# Antibody substitutions against a Paenibacillus FeS cluster biogenesis domain

A surface that mixes hydrophobic side chains, glycine-rich loops and charges of both signs poses a chemical problem: a binder must cover the greasy parts without stranding polar groups away from water. The target here, an FeS cluster biogenesis domain-containing protein from Paenibacillus, presented such a surface to an antibody Fv. All structures and effects on binding were computed, and none was tested by experiment.

Target sequence: MKLTVDPEAARWYKQELNLHEGDQLRVFVRLGGCGSVQPGLSLGIMKDESRRPGLRQEEEGLVFFMEEDQLWYLDGKELHLRYDSAQDEAFMDVY

Starting design: VH: QVQLVQSGAEVKKPGSSVKVSCKASGYTFTDYSISWVRQAPGQGLEYLGYIYPKYDLVNYNEKFKGRVTITADKSTSTAYMELSSLRSEDTAVYYCARGDVDDDDYYALEVWGQGTMVTVSS VL: DVVMTQSPLSLPVTLGQPASISCRSSQSLYHKKYGDYLNWFQQRPGQSPRRLIYKVSNLASGVPDRFSGSGSGTDFTLKISRVEAEDVGVYYCMQSFYEPPTFGQGTKLEIK

Co-folded model of the target and the binder:
């Protein structure tokens, strides 16, 4: 189980959310959305401070993390933050 | 018949804590979320957070993070909301509300409890 | 947080006449696959809120068809085609796309 963040995705979040060096982004489980891993649930991302990160990755001066108590959502799969150049937006891929 | 029944009114002093219960009946408790919403007297609605009992998934409104704790007891089909370090501005009616966990209907809030008045005064 | 702004805040209406309530969000509520995540609630005096409309225009169960919703993106409207005495109360819009869900400040509908 691993968190990977592409540089292009990190740059997109940095610009889109007006972030600075050292800012932290929490990937979290939320209600609703396209249920790709768990029905009726999806992943969101927001600026936040980590408490007990189970997955953590630094990219482009940002810290991306997912809290330990939410790793069950991934069901042992890997989380990859990618950039879709055609849509000009970052997306989360779980495989 | 789906029903949410909350605990009775409470009067609390500043700095103390309150724990409100929300007992669910008429459905499979673990298949739906329970949200907590409050309303200060004469004011609008404010979302506190939710629990999805199936996974013990809890999310809080950042405004209340550190002061609010939301839990559920699956054996009694009861959700709880505890608010600590109470202040006078926490005086409000606290509601629980059941939401469907659905790909296209976020935070449905379909069924509401009767509300619990919490008064914080010295 | 997404700010939801309702207008008017007070809406006196003659029985049998139409009513219209506006709701504006500070950010688009649009999901390209599922549409807009905008809900409407009614709260009668001394009662819990109840859901009227979800996802802009879908009537909740048991809600009469004189209620309708419309709008997209940031601008949304609740309409009552013919106001009845039982419609007295406060109406709230709520966005459910962004965390946390947020409500408008409410519109008090009363019979004049």
């Amino acid at each position: 189980m691993k968190l990977t963040v592409d540089p292009e995705a990190a740059r997109w979040y940095k610009q889109e959310l007006n972030l600075h060096e050292g800012d932290q982004l929490r990937v979290f489980v939320r209600l609703g959305g396209c249920g790709s891993v768990q029905p009726g649930l999806s992943l969101g991302i927001m600026k936040d401070e980590s408490r007990r990160p189970g997955l953590r990755q630094e990219e482009e001066g940002l810290v991306f993390f997912m809290e330990e108590d939410q790793l069950w959502y991934l069901d042992g799969k890997e989380l990859h933050l990618r950039y879709d150049s055609a849509q000009d937006e970052a997306f989360m891929d779980v495989y | 018949q789906v029903q949410l029944v909350q605990s009775g009114a409470e009067v609390k002093k500043p700095g103390s804590s309150v724990k409100v219960s929300c007992k669910a009946s008429g459905y499979t408790f673990t298949d739906y979320s329970i949200s907590w919403v409050r309303q200060a007297p004469g004011q609008g609605l404010e979302y506190l957070g939710y629990i999805y009992p199936k996974y013990d998934l809890v999310n809080y409104n950042e405004k209340f993070k550190g002061r609010v704790t939301i839990t559920a007891d699956k054996s009694t089909s009861t959700a709880y909301m505890e608010l600590s370090s109470l202040r006078s501005e926490d005086t409000a009616v606290y509601y629980c509300a059941r939401g469907d966990v659905d790909d296209d209907d976020y935070y449905a809030l379909e069924v509401w409890g009767q509300g619990t008045m919490v008064t914080v005064s010295s | 947080d997404v700010v939801m702004t309702q207008s008017p805040l007070s809406l006196p209406v003659t029985l049998g006449q139409p009513a219209s309530i506006s709701c504006r969000s500070s950010q688009s509520l649009y999901h390209k696959k599922y549409g807009d995540y905008l809900n409407w609630f009614q709260q009668r005096p001394g009662q819990s809120p109840r859901r009227l409309i979800y996802k802009v225009s879908n009537l909740a169960s048991g809600v009469p068809d004189r209620f309708s919703g419309s709008g997209s993106g940031t601008d949304f409207t609740l309409k009552i085609s013919r106001v009845e005495a039982e419609d007295v109360g406060v109406y709230y819009c709520m966005q459910s796309f962004y965390e946390p869900p947020t409500f408008g400040q409410g519109t008090k509908l009363e019979i004049k």

Numbering is sequential along each chain. The prefixes H: and L: mark the binder's heavy and light chains, and target residues have no prefix.

Initially, H:S33, H:Y50, H:V101, H:Y106 and H:Y107 surrounded target L31, while H:Y55 lay against L41 and W72. The light chain reached F28, R30, G33, C34 and E89. Each round modified the incumbent, the best design so far.

## Round 1: Y to N at position H:106, K to R at L:33, Y to F at L:98

These substitutions ranked higher than the start and were carried forward. In CDR-H3, tyrosine had covered R30 through G33 and hydrogen-bonded to the G33 backbone, whereas the smaller asparagine touched only G32. Position L:33 left C34, and L:98 still only grazed R30. Elsewhere, L:E99 gained contact with R30 and L:K32 lost its E89 salt bridge. These changes, mostly losses, did not explain the improvement.

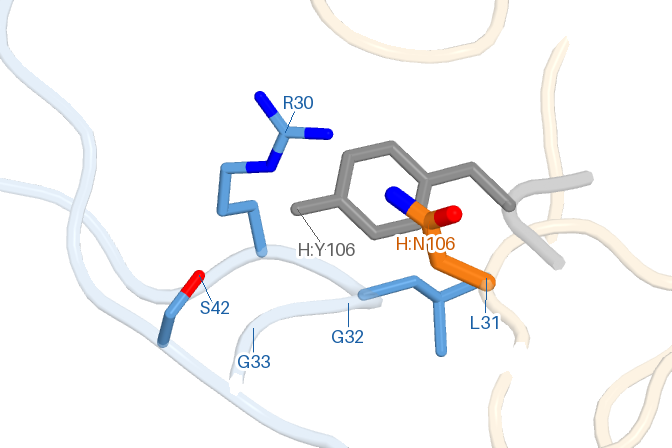
Y to N at H:106 near R30 to G33, with the old side chain gray, the new one orange and target residues blue. Only one of the repeated predictions is pictured each time, with dashes for its possible hydrogen bonds; the text goes by what most predictions agree on, which may be fewer bonds.

## Round 2: N to D at position H:59, N to L at H:106, Y to H at L:37

Computed binding went down sharply, and the complex could not be modeled reliably. Previously, H:N59 in CDR-H2 had hydrogen-bonded to the V29 backbone, H:N106 had touched G32, and L:Y37 in CDR-L1 had brushed G33. Aspartate lacks asparagine's side-chain hydrogen-bond donor, a possible liability, but no cause was isolated.

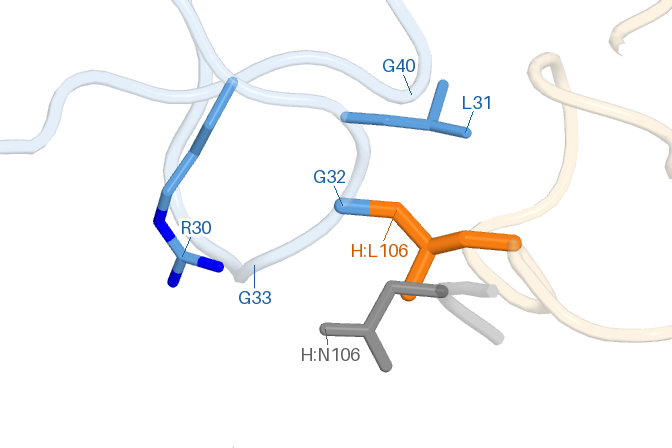
N to L at H:106, with target R30 to G33 and G40.

## Round 3: Y to W at position H:55, V to L at H:101, E to Y at L:99

This set ranked far lower and gave no dependable binding geometry. In the incumbent, H:Y55 met L41 and W72, H:V101 met L31, G40 and L41, and L:E99 touched F28 while pairing with R30. All three side chains grew and one lost its charge, so crowding or a missing salt bridge could have contributed.

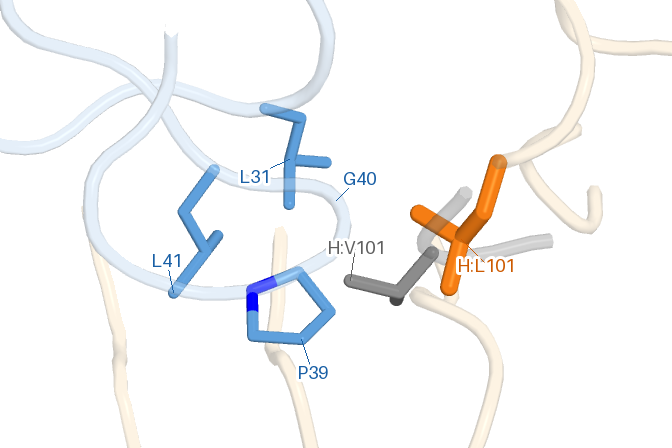
V to L at H:101, with target L31 and P39 to L41.

## Round 4: Y to W at position H:55

Tryptophan alone was predicted to be very harmful, again leaving the binder's placement uncertain. Its larger double ring may not have fitted where the CDR-H2 tyrosine rested against L41 and W72. This substitution could have sufficed for the preceding loss.

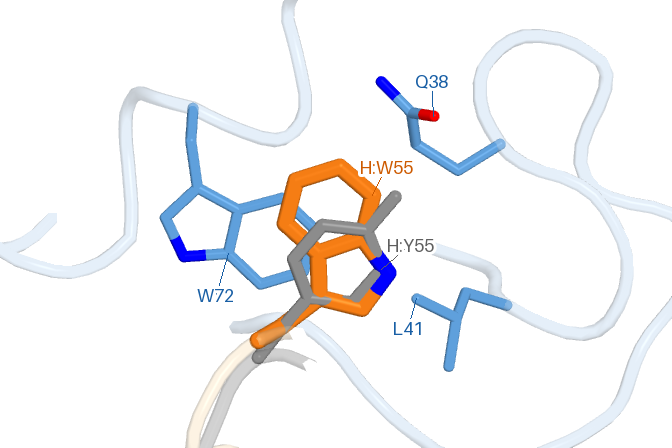
Y to W at H:55, with target Q38, L41 and W72.

## Round 5: Y to R at position H:55, N to G at H:106

The pair ranked lower than the incumbent. Arginine kept W72 but lost L41, suggesting that a flexible, charged chain covered this hydrophobic patch poorly. Glycine, lacking a side chain, only skimmed L31 and G32, and H:D103 lost its hydrogen bond to the G40 backbone. Either substitution could have been responsible.

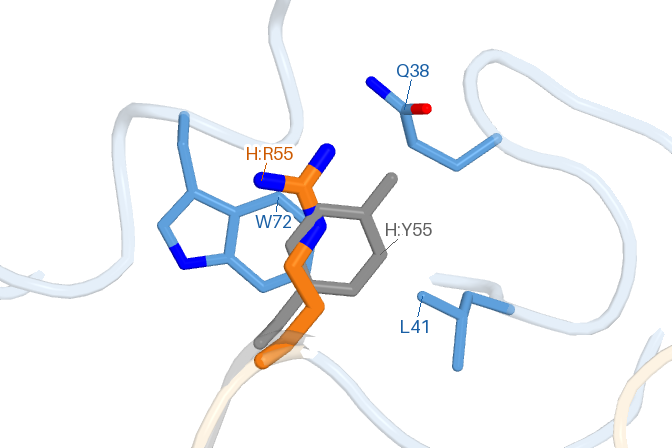
Y to R at H:55, with target Q38, L41 and W72.

## Round 6: V to H at position H:101, D to V at H:103

These CDR-H3 substitutions sent computed binding steeply down. The more polar histidine gave up valine's contacts with L31 and L41 and scarcely reached G40. Valine at H:103 could not reproduce aspartate's hydrogen bond to the G40 backbone. The binder also shifted, separating H:N59 from V29 and H:K65 from D48.

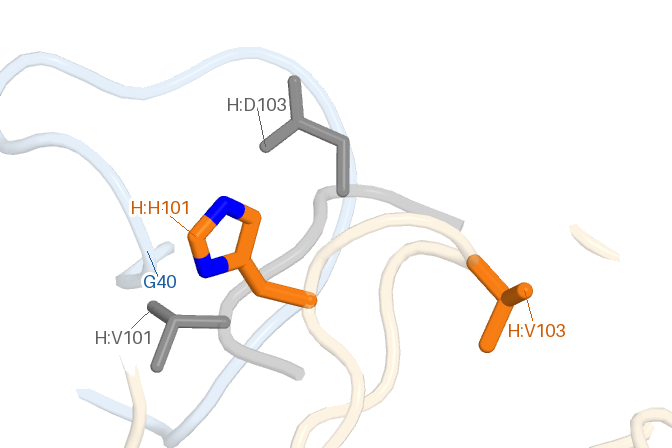
V to H at H:101 and D to V at H:103 near G40, with the old binder overlaid on the new pose.

## Round 7: L to F at position H:57, V to L at H:101, Y to F at L:30

The combination was predicted to be helpful and became the incumbent. In CDR-H2, phenylalanine retained V29 and extended to Q70 and W72. H:L101 only brushed G40, and L:30 had no persistent contact before or after.

The binder shifted, bringing H:Y52 against L31 and G40 and H:Y55 against Q38, while H:Y50 and H:N59 lost their hydrogen bonds to the target backbone. Broader aromatic packing may have outweighed those losses, although no substitution could be credited alone.

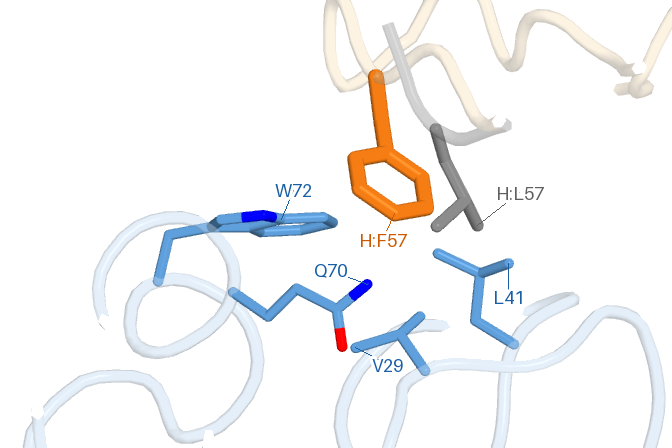
L to F at H:57, with target V29, L41, Q70 and W72.

## Round 8: Y to D at position L:37

With aspartate at this CDR-L1 position, computed binding went up, and the substitution was kept. Tyrosine had rested against R30, whereas aspartate formed a salt bridge with it, and H:D105 relinquished its own bridge to that arginine. L:K32 also paired with D88, and H:D104 and L:Y34 reached C34. Position L:37 appeared to be a better place from which to balance R30's charge.

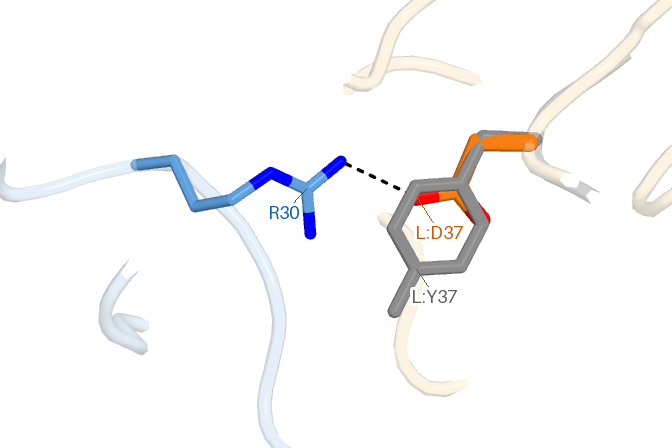
Y to D at L:37, with target R30.

## Round 9: Y to M at position H:55

Methionine ranked lower. Tyrosine had spanned Q38, L41 and W72 and hydrogen-bonded to the P39 backbone, but methionine retained only W72. The binder moved, taking H:S33 and H:Y52 off L31. Hydrophobicity alone seemed a poor replacement for a flat ring with a polar tip.

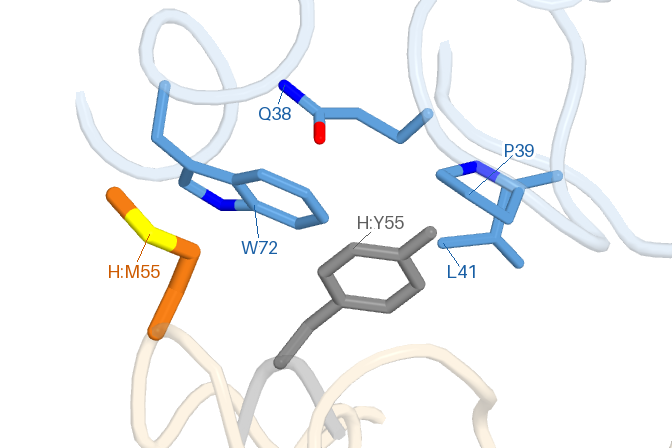
Y to M at H:55, with target Q38, P39, L41 and W72.

## Round 10: K to R at position L:32, R to T at L:33, E to I at L:99

Together these were predicted to be very harmful, and the binder adopted a different pose. Position L:32 exchanged D88 and E89 for a salt bridge with E16. Threonine lost arginine's contacts with D84, E89 and F91. In CDR-L3, uncharged isoleucine gave up the R26 salt bridge and F28 for V29, L31 and W72. The new hydrophobic contacts apparently did not compensate.

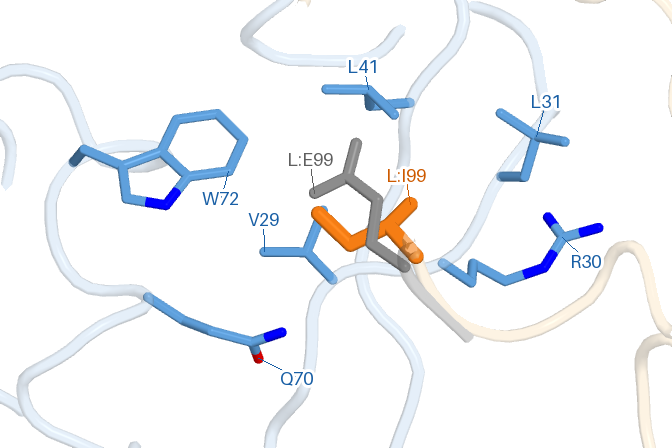
E to I at L:99 near V29, L31 and W72, with the old binder overlaid on the new pose.

## Round 11: F to S at position H:29, F to Y at L:97

This pair ranked higher and replaced the incumbent. In CDR-L3, phenylalanine had only grazed F28, R30 and I45, whereas tyrosine settled against R30 and G44 and hydrogen-bonded to the I45 backbone. Meanwhile, H:N106 lost L31 and G40, and H:Y107 lost L31. The added hydroxyl plausibly anchored the ring, but H:29 in CDR-H1, though never in steady contact, could have acted indirectly.

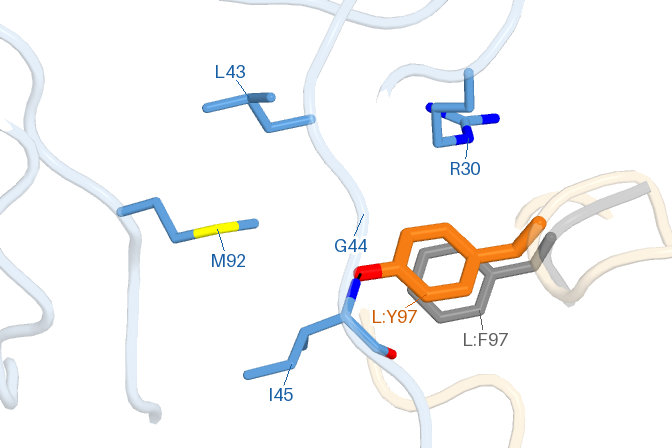
F to Y at L:97, with target R30, G44 and I45.

## Round 12: R to N at position L:33

Asparagine was predicted to be harmless, ranking about level, and the incumbent kept arginine. The D84 salt bridge and F91 contact disappeared, but the backbone hydrogen bond to E89 survived, joined by new hydrogen bonds to E89 and the Q87 backbone. One polar arrangement seemingly offset the other.

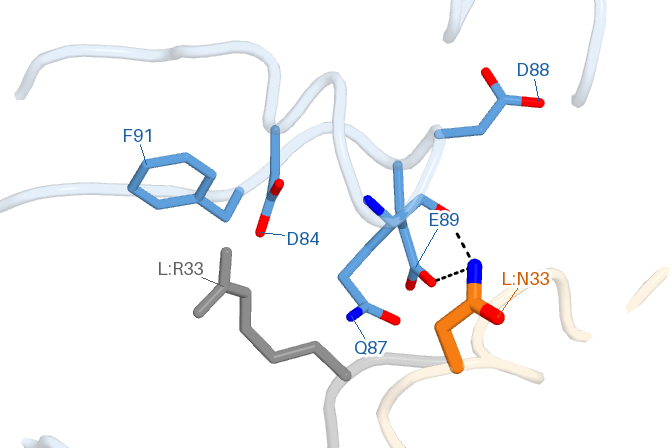
R to N at L:33, with target D84, Q87, E89 and F91.

## Round 13: Y to F at position H:50, F to R at H:57, R to K at L:33

Computed binding went far down. In a shifted complex, H:50 moved from L31 to L41, and arginine at H:57 only skimmed Q38 and W72 where phenylalanine had covered V29 and W72. Lysine preserved the charge at L:33 but none of its contacts. Lost packing and lost polar bonds may both have mattered.

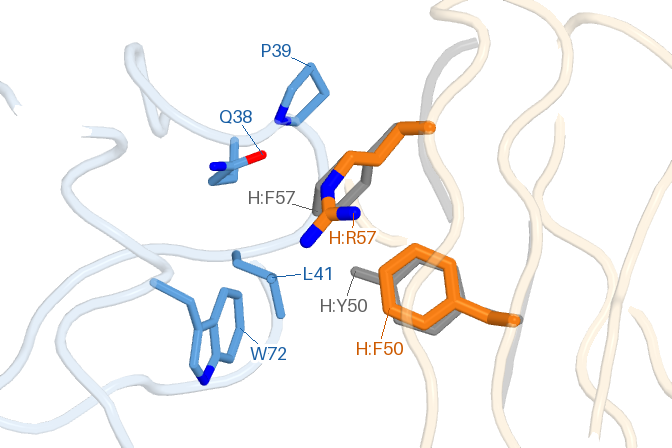
F to R at H:57 and Y to F at H:50 near Q38, L41 and W72, with the old binder overlaid on the new pose.

## Round 14: F to T at position L:98

Threonine at this CDR-L3 position ranked far lower. Both residues touched M46, while neighboring L:Y97 lost G44 and H:Y107 regained L31. These modest changes did not explain so large a drop. The phenyl ring may have supported the loop's shape in a way that small, branched threonine could not.

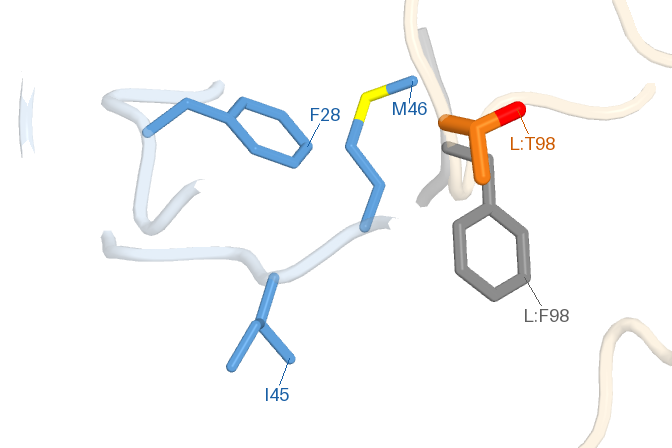
F to T at L:98, with target F28, I45 and M46.

## Round 15: F to Y at position L:30, R to K at L:33, Y to F at L:97

Restoring these starting residues was predicted to be harmful. L:F30 had by now settled against W12, E16 and L17 on a target helix, which tyrosine left. Lysine made only glancing contact with D84 and E89, and phenylalanine at L:97 lost the I45 hydrogen bond. Each conservative change lost contacts, so the cost could not be apportioned.

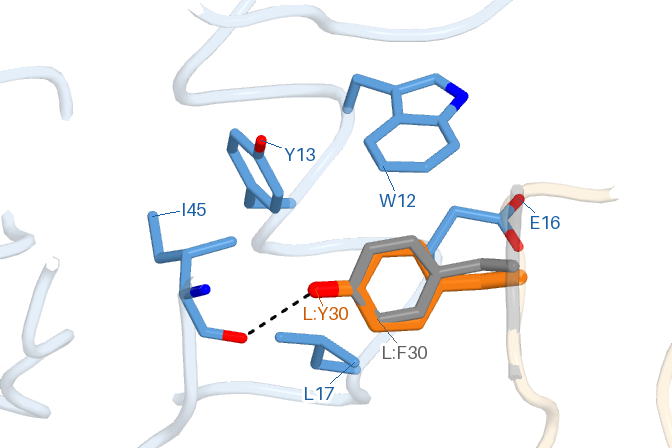
F to Y at L:30, with target W12, Y13, E16 and L17.

## Round 16: K to F at position L:32, R to P at L:33, E to K at L:99

The variant ranked much lower. L:F32 took over the helix patch as L:F30 lost W12, and the backbone hydrogen bonds to E89 vanished. Proline, which restricts the backbone and lacks an amide hydrogen, made no lasting contact. Charge reversal at L:99 removed the R26 salt bridge, leaving lysine against L31. Any of these could have contributed.

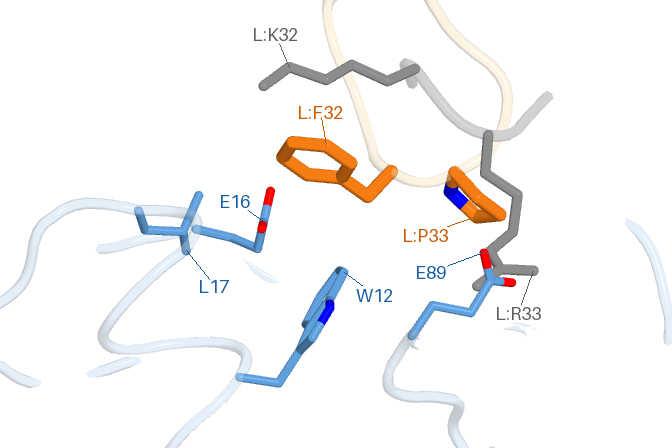
K to F at L:32 and R to P at L:33 near W12, E16, L17 and E89, with the old binder overlaid on the new pose.

## Round 17: Y to S at position H:55, H to R at L:31

A large fall in computed binding followed. Serine kept W72 but lost Q38, L41 and the P39 hydrogen bond, and H:S33 and H:Y52 left L31, as with methionine. In CDR-L1, histidine had grazed E89, whereas arginine approached R30, possibly adding charge repulsion to the lost packing.

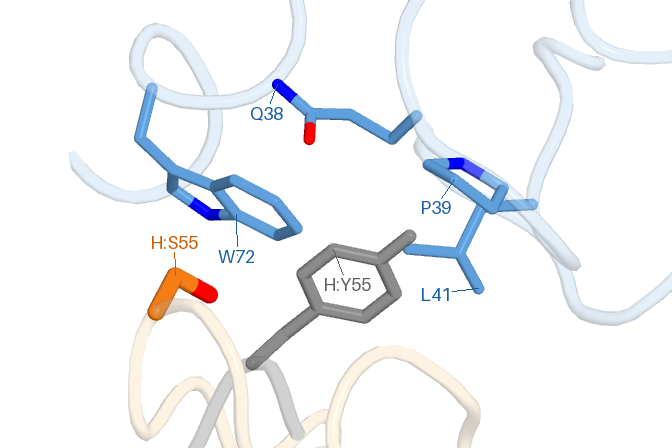
Y to S at H:55, with target Q38, P39, L41 and W72.

## Round 18: F to Y at position L:30, Y to R at L:34, D to L at L:37

These CDR-L1 substitutions ranked lower, leaving the incumbent in place. Tyrosine at L:30 again missed the helix. Position L:34 traded its C34 contact for a positive charge near R30, while leucine removed the L:37 salt bridge. H:D105 paired with R30 again, apparently without making up the difference.

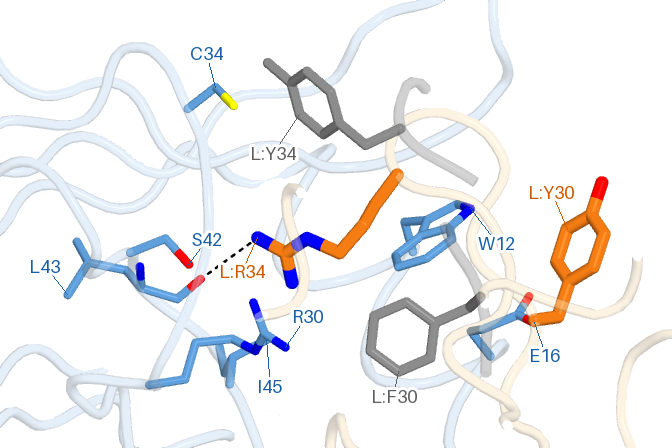
F to Y at L:30 and Y to R at L:34, with target W12, E16, R30 and C34.

## The resulting design and the target's preferences

The design from round 11 was best overall, ranking far higher than the start with a confidently predicted interface. It combined the substitutions of rounds 1, 7, 8 and 11.

Final design: VH: QVQLVQSGAEVKKPGSSVKVSCKASGYTSTDYSISWVRQAPGQGLEYLGYIYPKYDFVNYNEKFKGRVTITADKSTSTAYMELSSLRSEDTAVYYCARGDLDDDDNYALEVWGQGTMVTVSS VL: DVVMTQSPLSLPVTLGQPASISCRSSQSLFHKRYGDDLNWFQQRPGQSPRRLIYKVSNLASGVPDRFSGSGSGTDFTLKISRVEAEDVGVYYCMQSYFEPPTFGQGTKLEIK

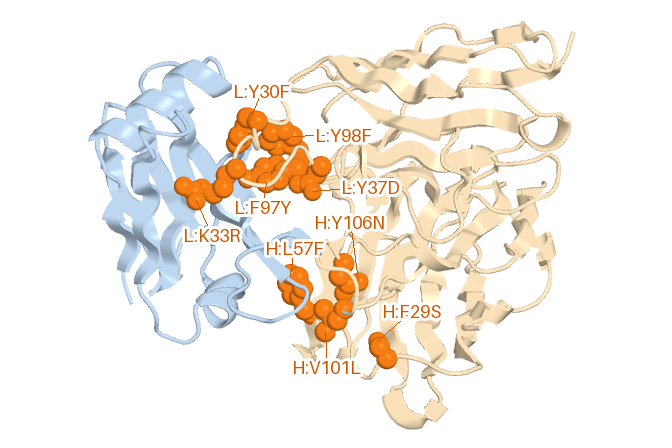
The final complex, with the target pale blue, the binder pale orange and side chains differing from the start as orange spheres.

On the heavy chain, the predictions favored aromatic cover over V29, L31, L41 and W72, supplied by H:Y50, H:Y52, H:Y55 and H:F57. The evidence was clearest for tyrosine at H:55, which combined packing with a hydrogen bond to the target backbone.

On the light chain, they favored aspartate at L:37 opposite R30 and phenylalanine at L:98 beside M46, while L:33 accepted arginine or asparagine near E89. Support came only from combined substitutions for phenylalanine at L:30 against the helix, tyrosine at L:97 bonding to I45, and glutamate at L:99 opposite R26.

The predictions argued against tryptophan or nonaromatic replacements at H:55, threonine at L:98 and, less certainly, new positive charges near R30 or W72. Overall, they favored well-fitted rings on the hydrophobic patches and acidic partners for R26 and R30.